A tryptophan sits in a loop of our target, an MmcQ/YjbR family DNA-binding protein from Actinocatenispora. It shares the binding site with several acidic side chains and a mix of valine, proline and threonine. The binder was an antibody Fv, varied in a series of designs that were each compared with the best so far, the template. Every structure and outcome here was computed, and none has been measured in the lab.

Target: MAGATFEQVRGIALGLPGAEEVSTWGTETVFQVGGKMFAVAAPDEPHATVKSTPDEQASLVARDPDTYAVAPTTGRFGWVRVELARVDPAALRALLVAAWRAAAPRRLTTGYDTEPT

Starting Fv: VH: QVQLVQSGAEVKKPGASVKVSCKASGYTFTSSVMHWVRQAPGQGLEWMGRINPRNVITKYAPRLQDRVTMTRDTSTSTVYMELSSLRSEDTAVYYCARNERFIRSMAYWGQGTTVTVSS VL: DVVMTQSPLSLPVTLGQPASISCKSSQSVLYAGLFNRLNWFQQRPGQSPRRLIYEASLRSSGVPDRFSGSGSGTDFTLKISRVEAEDVGVYYCMQDFPYPFTFGQGTRLEIK

Predicted starting complex, target first:
Amino acid sequence: MAGATFEQVRGIALGLPGAEEVSTWGTETVFQVGGKMFAVAAPDEPHATVKSTPDEQASLVARDPDTYAVAPTTGRFGWVRVELARVDPAALRALLVAAWRAAAPRRLTTGYDTEPT
Amino acid sequence: QVQLVQSGAEVKKPGASVKVSCKASGYTFTSSVMHWVRQAPGQGLEWMGRINPRNVITKYAPRLQDRVTMTRDTSTSTVYMELSSLRSEDTAVYYCARNERFIRSMAYWGQGTTVTVSS
Amino acid sequence: DVVMTQSPLSLPVTLGQPASISCKSSQSVLYAGLFNRLNWFQQRPGQSPRRLIYEASLRSSGVPDRFSGSGSGTDFTLKISRVEAEDVGVYYCMQDFPYPFTFGQGTRLEIK
Repeated sequence: MAGATFEQVRGIALGLPGAEEVSTWGTETVFQVGGKMFAVAAPDEPHATVKSTPDEQASLVARDPDTYAVAPTTGRFGWVRVELARVDPAALRALLVAAWRAAAPRRLTTGYDTEPT
Repeated sequence: QVQLVQSGAEVKKPGASVKVSCKASGYTFTSSVMHWVRQAPGQGLEWMGRINPRNVITKYAPRLQDRVTMTRDTSTSTVYMELSSLRSEDTAVYYCARNERFIRSMAYWGQGTTVTVSS
Repeated sequence: DVVMTQSPLSLPVTLGQPASISCKSSQSVLYAGLFNRLNWFQQRPGQSPRRLIYEASLRSSGVPDRFSGSGSGTDFTLKISRVEAEDVGVYYCMQDFPYPFTFGQGTRLEIK
């Protein structure tokens, strides 16, 4: 059984309030909310790139350098590259929710945090 | 240490097929995309296509897509490139090349396999 | 297909002097609005290509710091600050966004 798949990334991301996907030229999907990107992935790529913070990026890489890496260009802004074959699906979900929360307008995050059963 | 070891030189007649292998070691085989690139004598580099060995999704250069097939065998950590309906202009050195882990860019290259197509 | 155009195609250089190679793409190779998908490779005589630069400006491990890449979008440059004898070979730019991936024609660097 592999870790996670592109379809799981897509399903999680699009399940978040206000999240949209935008195709880029040729290959990849950008997930955004309120015009702000929070994740990038593609079905033919082994990694997803997820918005985080410099502190959380450093923590993830230190804890599991086989799964997480500093994103090449965007890494100075705290983005993390995630090897989908290795990532725990619950950890992936937590990362995507955190990324969305950082990008989303407050009205969406407030509703999400107070959602009843 | 990452190594990509390719199969040996081939001499083929026009109309035949060739299947070149690329055996990978020193990394998790399914964690990185493998590309094939060829170079005709005295010419530049031509990207032929790529395969993700985890899910076997391929992308081929459009001018070769009718004739090229890329496959893999996870039990032997080997990628294959098969080119059919060979022509003299397919005479080239064929390279496999692997993306660096976490980076979408060809970092590690095989030694090359010379394929000569002559009548 | 994105056309990658290198200049010059032949580059004789005196040892110890700088060298500069231009690569222009027929359309932007800025992937997802964030990443310049431009690579530079060196091919020494009789050898497989070796990646020098990825994402326009990031040097591969083990590549001397006299090599640098710059540029964005459609215009890219590889510079060698002081050419050494071991730098003889052919240099290729390559874009890896969008498909199909395409190389420049190559620039042959020689010591004069």

Binder residues carry HC for the heavy chain or LC for the light chain, and residues without a prefix belong to the target. Numbering is sequential along each chain and follows no antibody scheme.

In the starting model, the heavy chain's CDR-H2 loop faced Pro43, Asp44 and Glu45, while CDR-H3 reached from Asp66 to Ala69 and across to Arg81 and Glu83. The light chain covered Trp25, Val40 and the stretch from Pro72 to Thr74.

With leucine in place of HC Phe102, predicted affinity for the target went down. The phenylalanine had rested against Thr67, Tyr68, Ala69, Arg81 and Glu83, with its backbone hydrogen bonded to Arg81. The leucine design could not be placed reliably, so its contacts are unknown, but a broad ring may suit this surface better than a smaller, branched side chain.

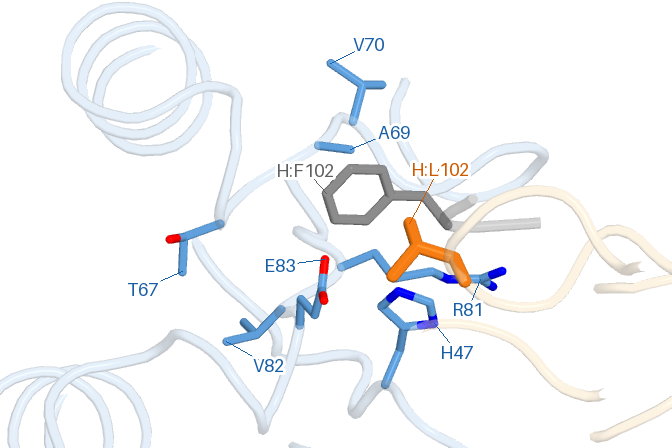
Leucine (orange) in place of HC Phe102 (gray), overlaid on the template's pose, with target residues including Thr67, Ala69 and Arg81 in blue. Dashes in these pictures mark polar contacts in a single prediction; only those that persist from model to model count as bonds in the text.

The design with tyrosine in place of HC Arg101 showed reduced binding in the prediction. Arginine had formed a salt bridge with Asp66 and a hydrogen bond to its backbone, despite the like charge of Arg86 nearby. The new pose was uncertain, though a neutral tyrosine could not have supplied that salt bridge.

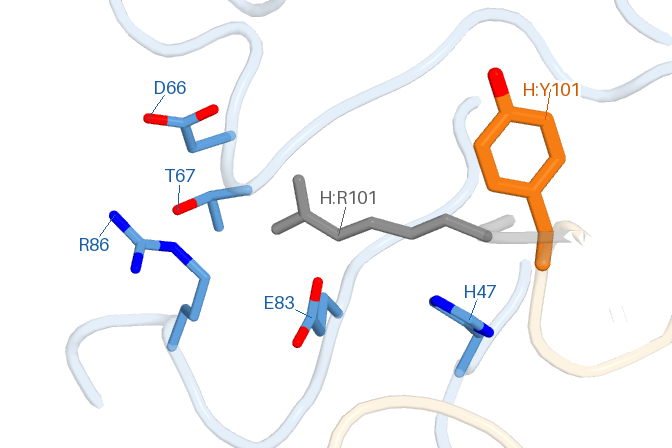
Tyrosine in place of HC Arg101, overlaid on the template's pose near Asp66, Glu83 and Arg86.

A design combining leucine in place of HC Phe102 with isoleucine in place of LC Leu34 was predicted to perform worse than the template. LC Leu34 had touched Met37 and Thr74, and no dependable structure emerged to show what replaced those contacts. The heavy-chain substitution had already fared poorly alone, so this said little about the isoleucine.

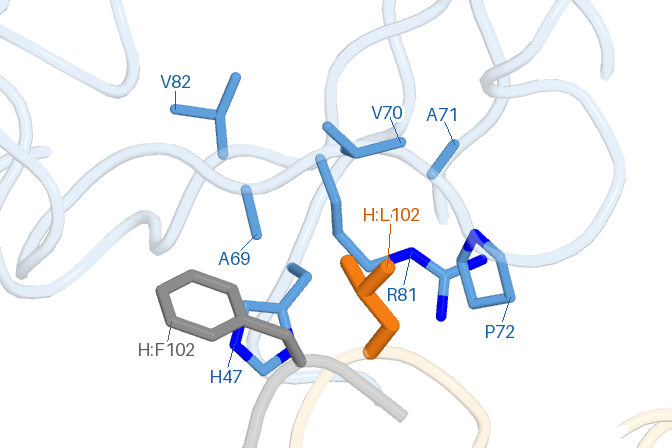
Leucine in place of HC Phe102, overlaid on the template's pose near His47, Ala69 and Arg81.

With glutamine in place of HC Asn55, the Fv outperformed the template in computed binding. Asparagine had hydrogen bonded to the backbone of Pro43, whereas the longer glutamine only grazed Thr5, and HC Ile57 also lost touch with Pro43. These contacts do not explain the gain. The glutamine design became the template.

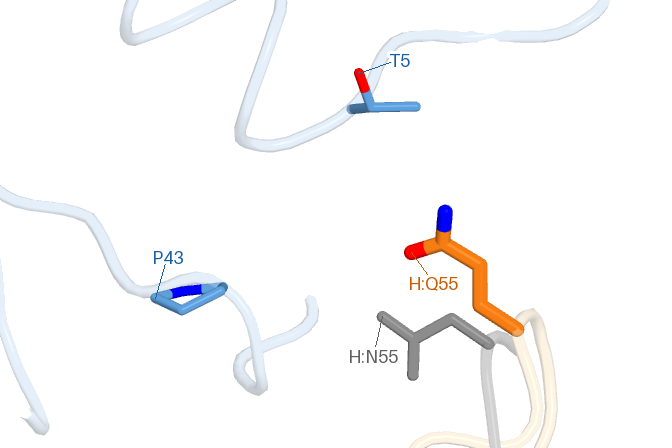
Glutamine in place of HC Asn55, with Thr5 and Pro43.

Proline in place of HC Arg101, within CDR-H3, strongly disfavored modelled binding. It removed the charge that had paired with Asp66, and the resulting complex was too uncertain to inspect. Proline also restricts the backbone, which may have added to the cost.

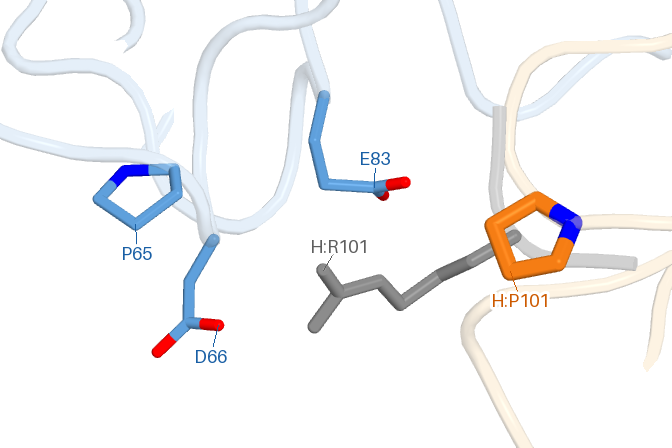
Proline in place of HC Arg101, with Pro65, Asp66 and Glu83.

With phenylalanine in place of LC Tyr31 and isoleucine in place of LC Phe97, predicted affinity rose sharply. The tyrosine had lain against Glu28 and Val40. Without its hydroxyl, the ring kept both and also reached Trp25 and Val30, plausibly a better match for this largely nonpolar patch. In CDR-L3, LC Ile97 stayed on Trp25, gave up Thr24 and made a backbone hydrogen bond to Thr27.

Elsewhere, HC Arg104 settled against Glu28, while LC Leu34 eased away from Met37 and Thr74, and LC Glu55 from Pro72. Neither substitution was tried alone, so the credit belongs to the pair, and both went into the template.

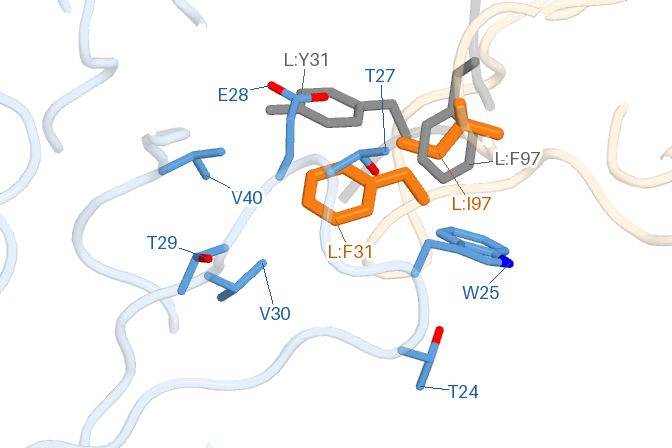
Phenylalanine in place of LC Tyr31 and isoleucine in place of LC Phe97, with Trp25, Thr27, Glu28, Val30 and Val40.

The design with methionine in place of HC Phe102 and serine in place of LC Leu34 showed greatly reduced binding in the model. Methionine kept the ring's partners and the backbone bond to Arg81, and added Val82. Serine brushed Met37 and Thr73 as leucine had, losing only a faint touch on Thr74. Such small shifts hardly account for the drop, and either substitution could have been responsible.

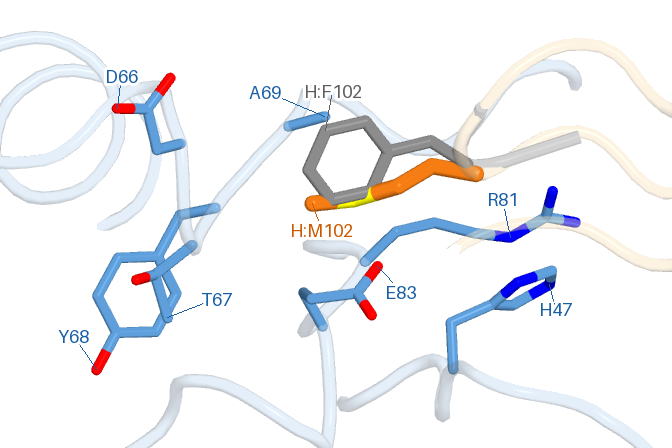
Methionine in place of HC Phe102, with Thr67, Tyr68, Ala69, Arg81 and Glu83.

With methionine in place of HC Arg54, the binder was computed to perform worse than the template. This CDR-H2 arginine had hydrogen bonded to the backbone of Ala4 and leaned on Ala85, while methionine merely skimmed Ala85. Its side chain cannot donate that hydrogen bond, a likely reason for the loss.

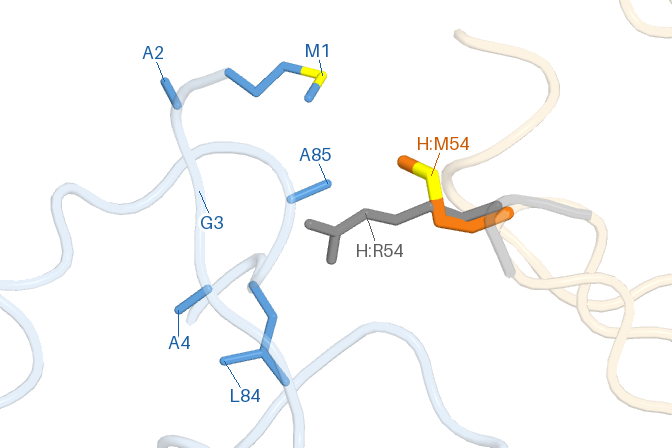
Methionine in place of HC Arg54, with Gly3, Ala4, Leu84 and Ala85.

The design with leucine in place of LC Tyr99 came out on par with the template in predicted binding. Leucine preserved the contact with Thr27 but lost the hydrogen bond to Asp44. Meanwhile HC Lys59 met Asp44, and HC Phe102 gained packing and a backbone hydrogen bond with His47, perhaps making up the difference. The template kept its tyrosine.

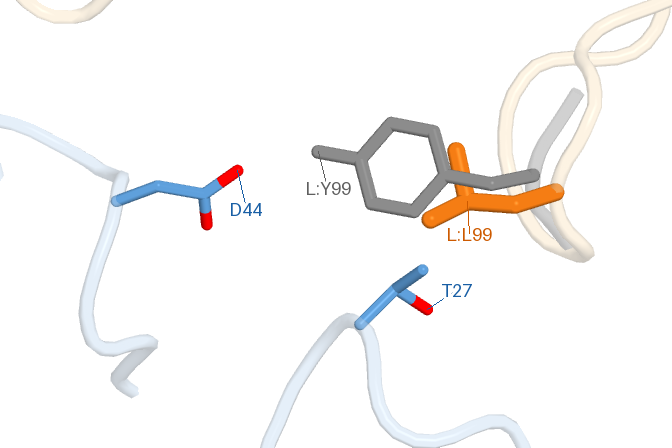
Leucine in place of LC Tyr99, with Thr27 and Asp44.

Threonine in place of HC Ile103, in CDR-H3, disfavored computed binding. Isoleucine had made only glancing contact with His47, Pro72 and Arg81. Threonine lost the touch on Pro72, and HC Arg101 gained a salt bridge to Glu83. The contacts offer no clear explanation, although the isoleucine's nonpolar bulk may have helped shape the loop.

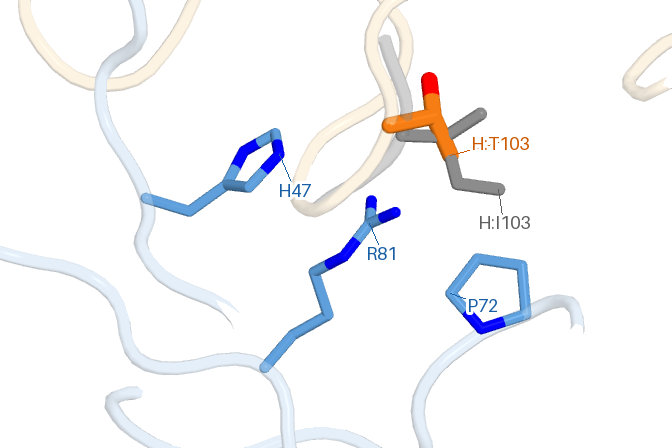
Threonine in place of HC Ile103, with His47, Pro72 and Arg81.

With asparagine in place of HC Arg104, expected affinity held steady. Salt bridges to Glu28 and Glu45 gave way to hydrogen bonds with Glu28 and His47, and HC Arg101 again picked up Glu83. A neutral polar residue could apparently serve here, even among acidic partners. The substitution was not carried forward.

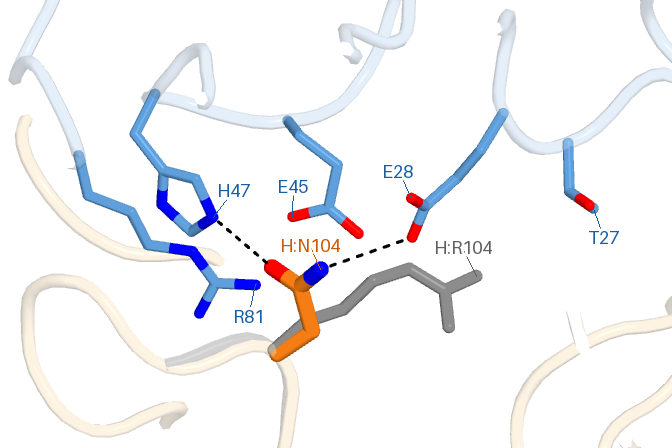
Asparagine in place of HC Arg104, with Glu28, Glu45 and His47.

The design with phenylalanine in place of HC Ile103 showed much weaker predicted binding. It yielded no trustworthy pose to compare with the isoleucine's light contacts. One possibility is that the ring was too large for the space beside His47, Pro72 and Arg81.

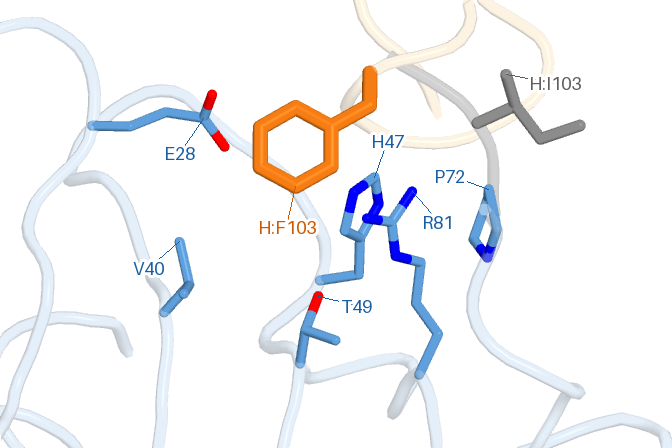
Phenylalanine in place of HC Ile103, overlaid on the template's pose near His47, Pro72 and Arg81.

With glycine in place of HC Ile103, the modelled Fv performed worse against the target than the template. Glycine made a backbone hydrogen bond to His47, but neighboring HC Arg104 lost its packing against Glu45. Removing the side chain may have loosened the loop. Together with threonine and phenylalanine, this suggested a preference for a medium-sized nonpolar residue.

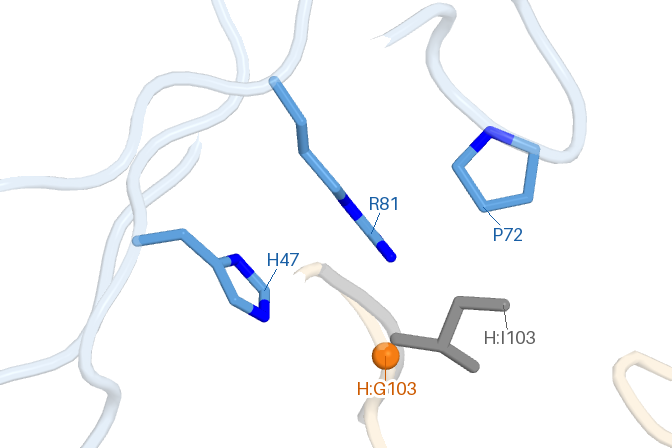
Glycine in place of HC Ile103, with His47, Pro72 and Arg81.

The design with threonine in place of HC Arg101 fell far short of the template in computed binding. Both the salt bridge to Asp66 and the hydrogen bond to its backbone disappeared, leaving a marginal contact with His47. Threonine avoided the like charge of Arg86, but that seemed poor compensation for losing arginine's reach and its pairing with the aspartate.

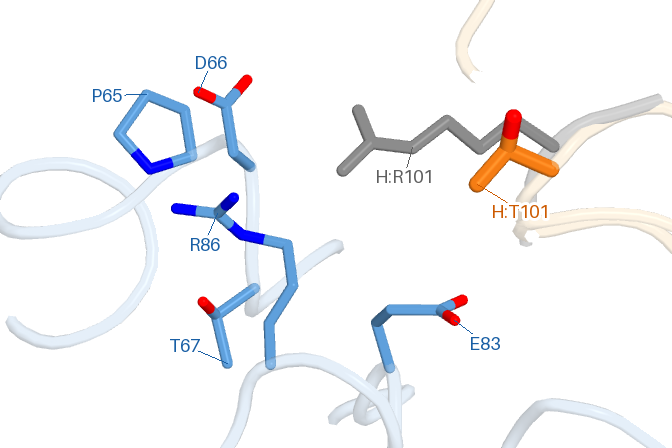
Threonine in place of HC Arg101, with Asp66, Glu83 and Arg86.

Isoleucine in place of LC Phe35, within CDR-L1, favored predicted binding. The ring had touched Met37, Thr73 and Thr74, and isoleucine held on to the threonines. LC Ala32 took over at Met37, while LC Tyr54 and LC Glu55 closed onto Pro72. The smaller side chain may have let its neighbors sit more snugly, and this design became the template.

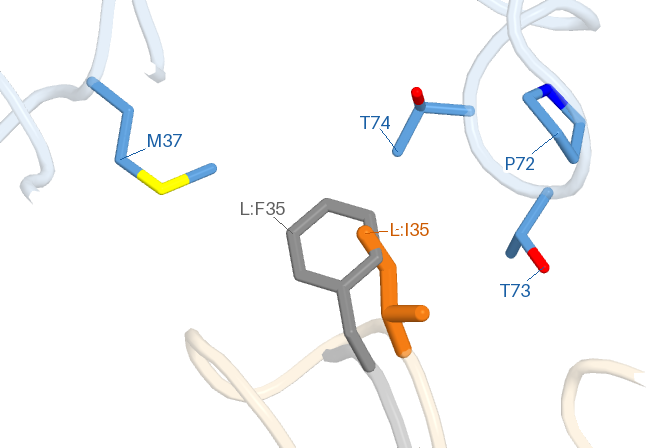
Isoleucine in place of LC Phe35, with Met37, Pro72, Thr73 and Thr74.

With asparagine in place of HC Arg101, predicted affinity dropped steeply. In this template the arginine had formed salt bridges with both Asp66 and Glu83, along with its bond to the Asp66 backbone. The asparagine design had no reliable placement, but a short, neutral amide would be unlikely to span those acids.

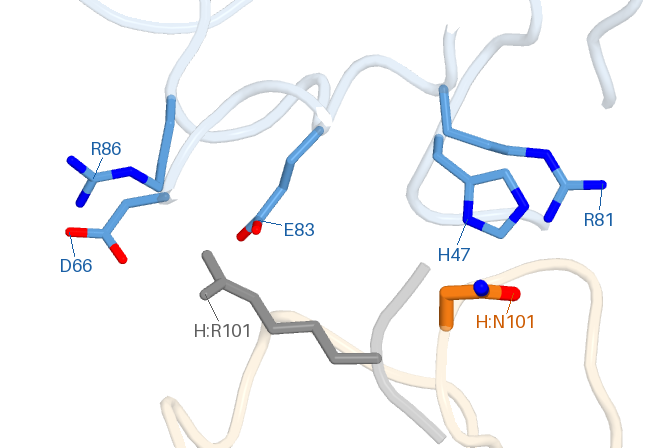
Asparagine in place of HC Arg101, overlaid on the template's pose near Asp66, Glu83 and Arg86.

The best design overall carried glutamine in place of HC Asn55, phenylalanine in place of LC Tyr31, and isoleucine in place of both LC Phe35 and LC Phe97. Its interface was modelled with confidence, and it was predicted to bind far better than the starting Fv.

Best design: VH: QVQLVQSGAEVKKPGASVKVSCKASGYTFTSSVMHWVRQAPGQGLEWMGRINPRQVITKYAPRLQDRVTMTRDTSTSTVYMELSSLRSEDTAVYYCARNERFIRSMAYWGQGTTVTVSS VL: DVVMTQSPLSLPVTLGQPASISCKSSQSVLFAGLINRLNWFQQRPGQSPRRLIYEASLRSSGVPDRFSGSGSGTDFTLKISRVEAEDVGVYYCMQDIPYPFTFGQGTRLEIK

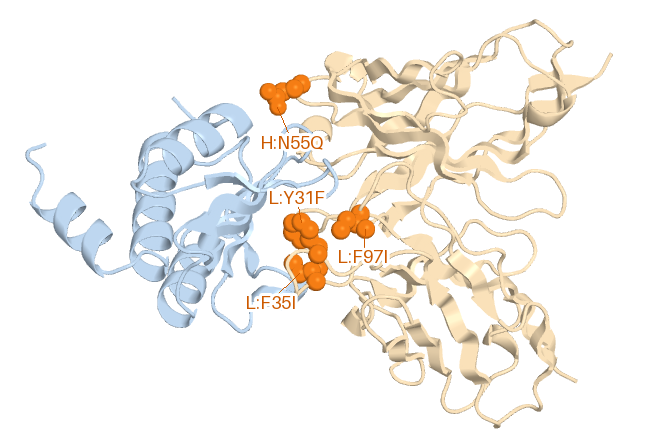
The whole complex, with the target in pale blue, the binder in pale orange and the side chains that differ from the start as orange spheres.

For this target, the predictions favored a CDR-H3 with HC Arg101 reaching Asp66 and Glu83, HC Phe102 lying across Thr67 to Ala69, and a medium-sized nonpolar side chain like HC Ile103 beside them. In CDR-H2 they favored HC Arg54, a hydrogen bond donor to the Ala4 backbone, and HC Gln55, for reasons that remained unclear. On the light chain they preferred nonpolar side chains, with LC Phe31 and LC Ile97 as a pair around Trp25, Val30 and Val40, and the compact LC Ile35 against Thr73 and Thr74.

There was room for asparagine in place of HC Arg104 or leucine in place of LC Tyr99. The changes to avoid, as modelled, were taking the long, charged side chain from HC Arg101 or HC Arg54, trading the HC Phe102 ring for leucine, and making HC Ile103 bulkier, more polar or more flexible, however little it appeared to touch the target.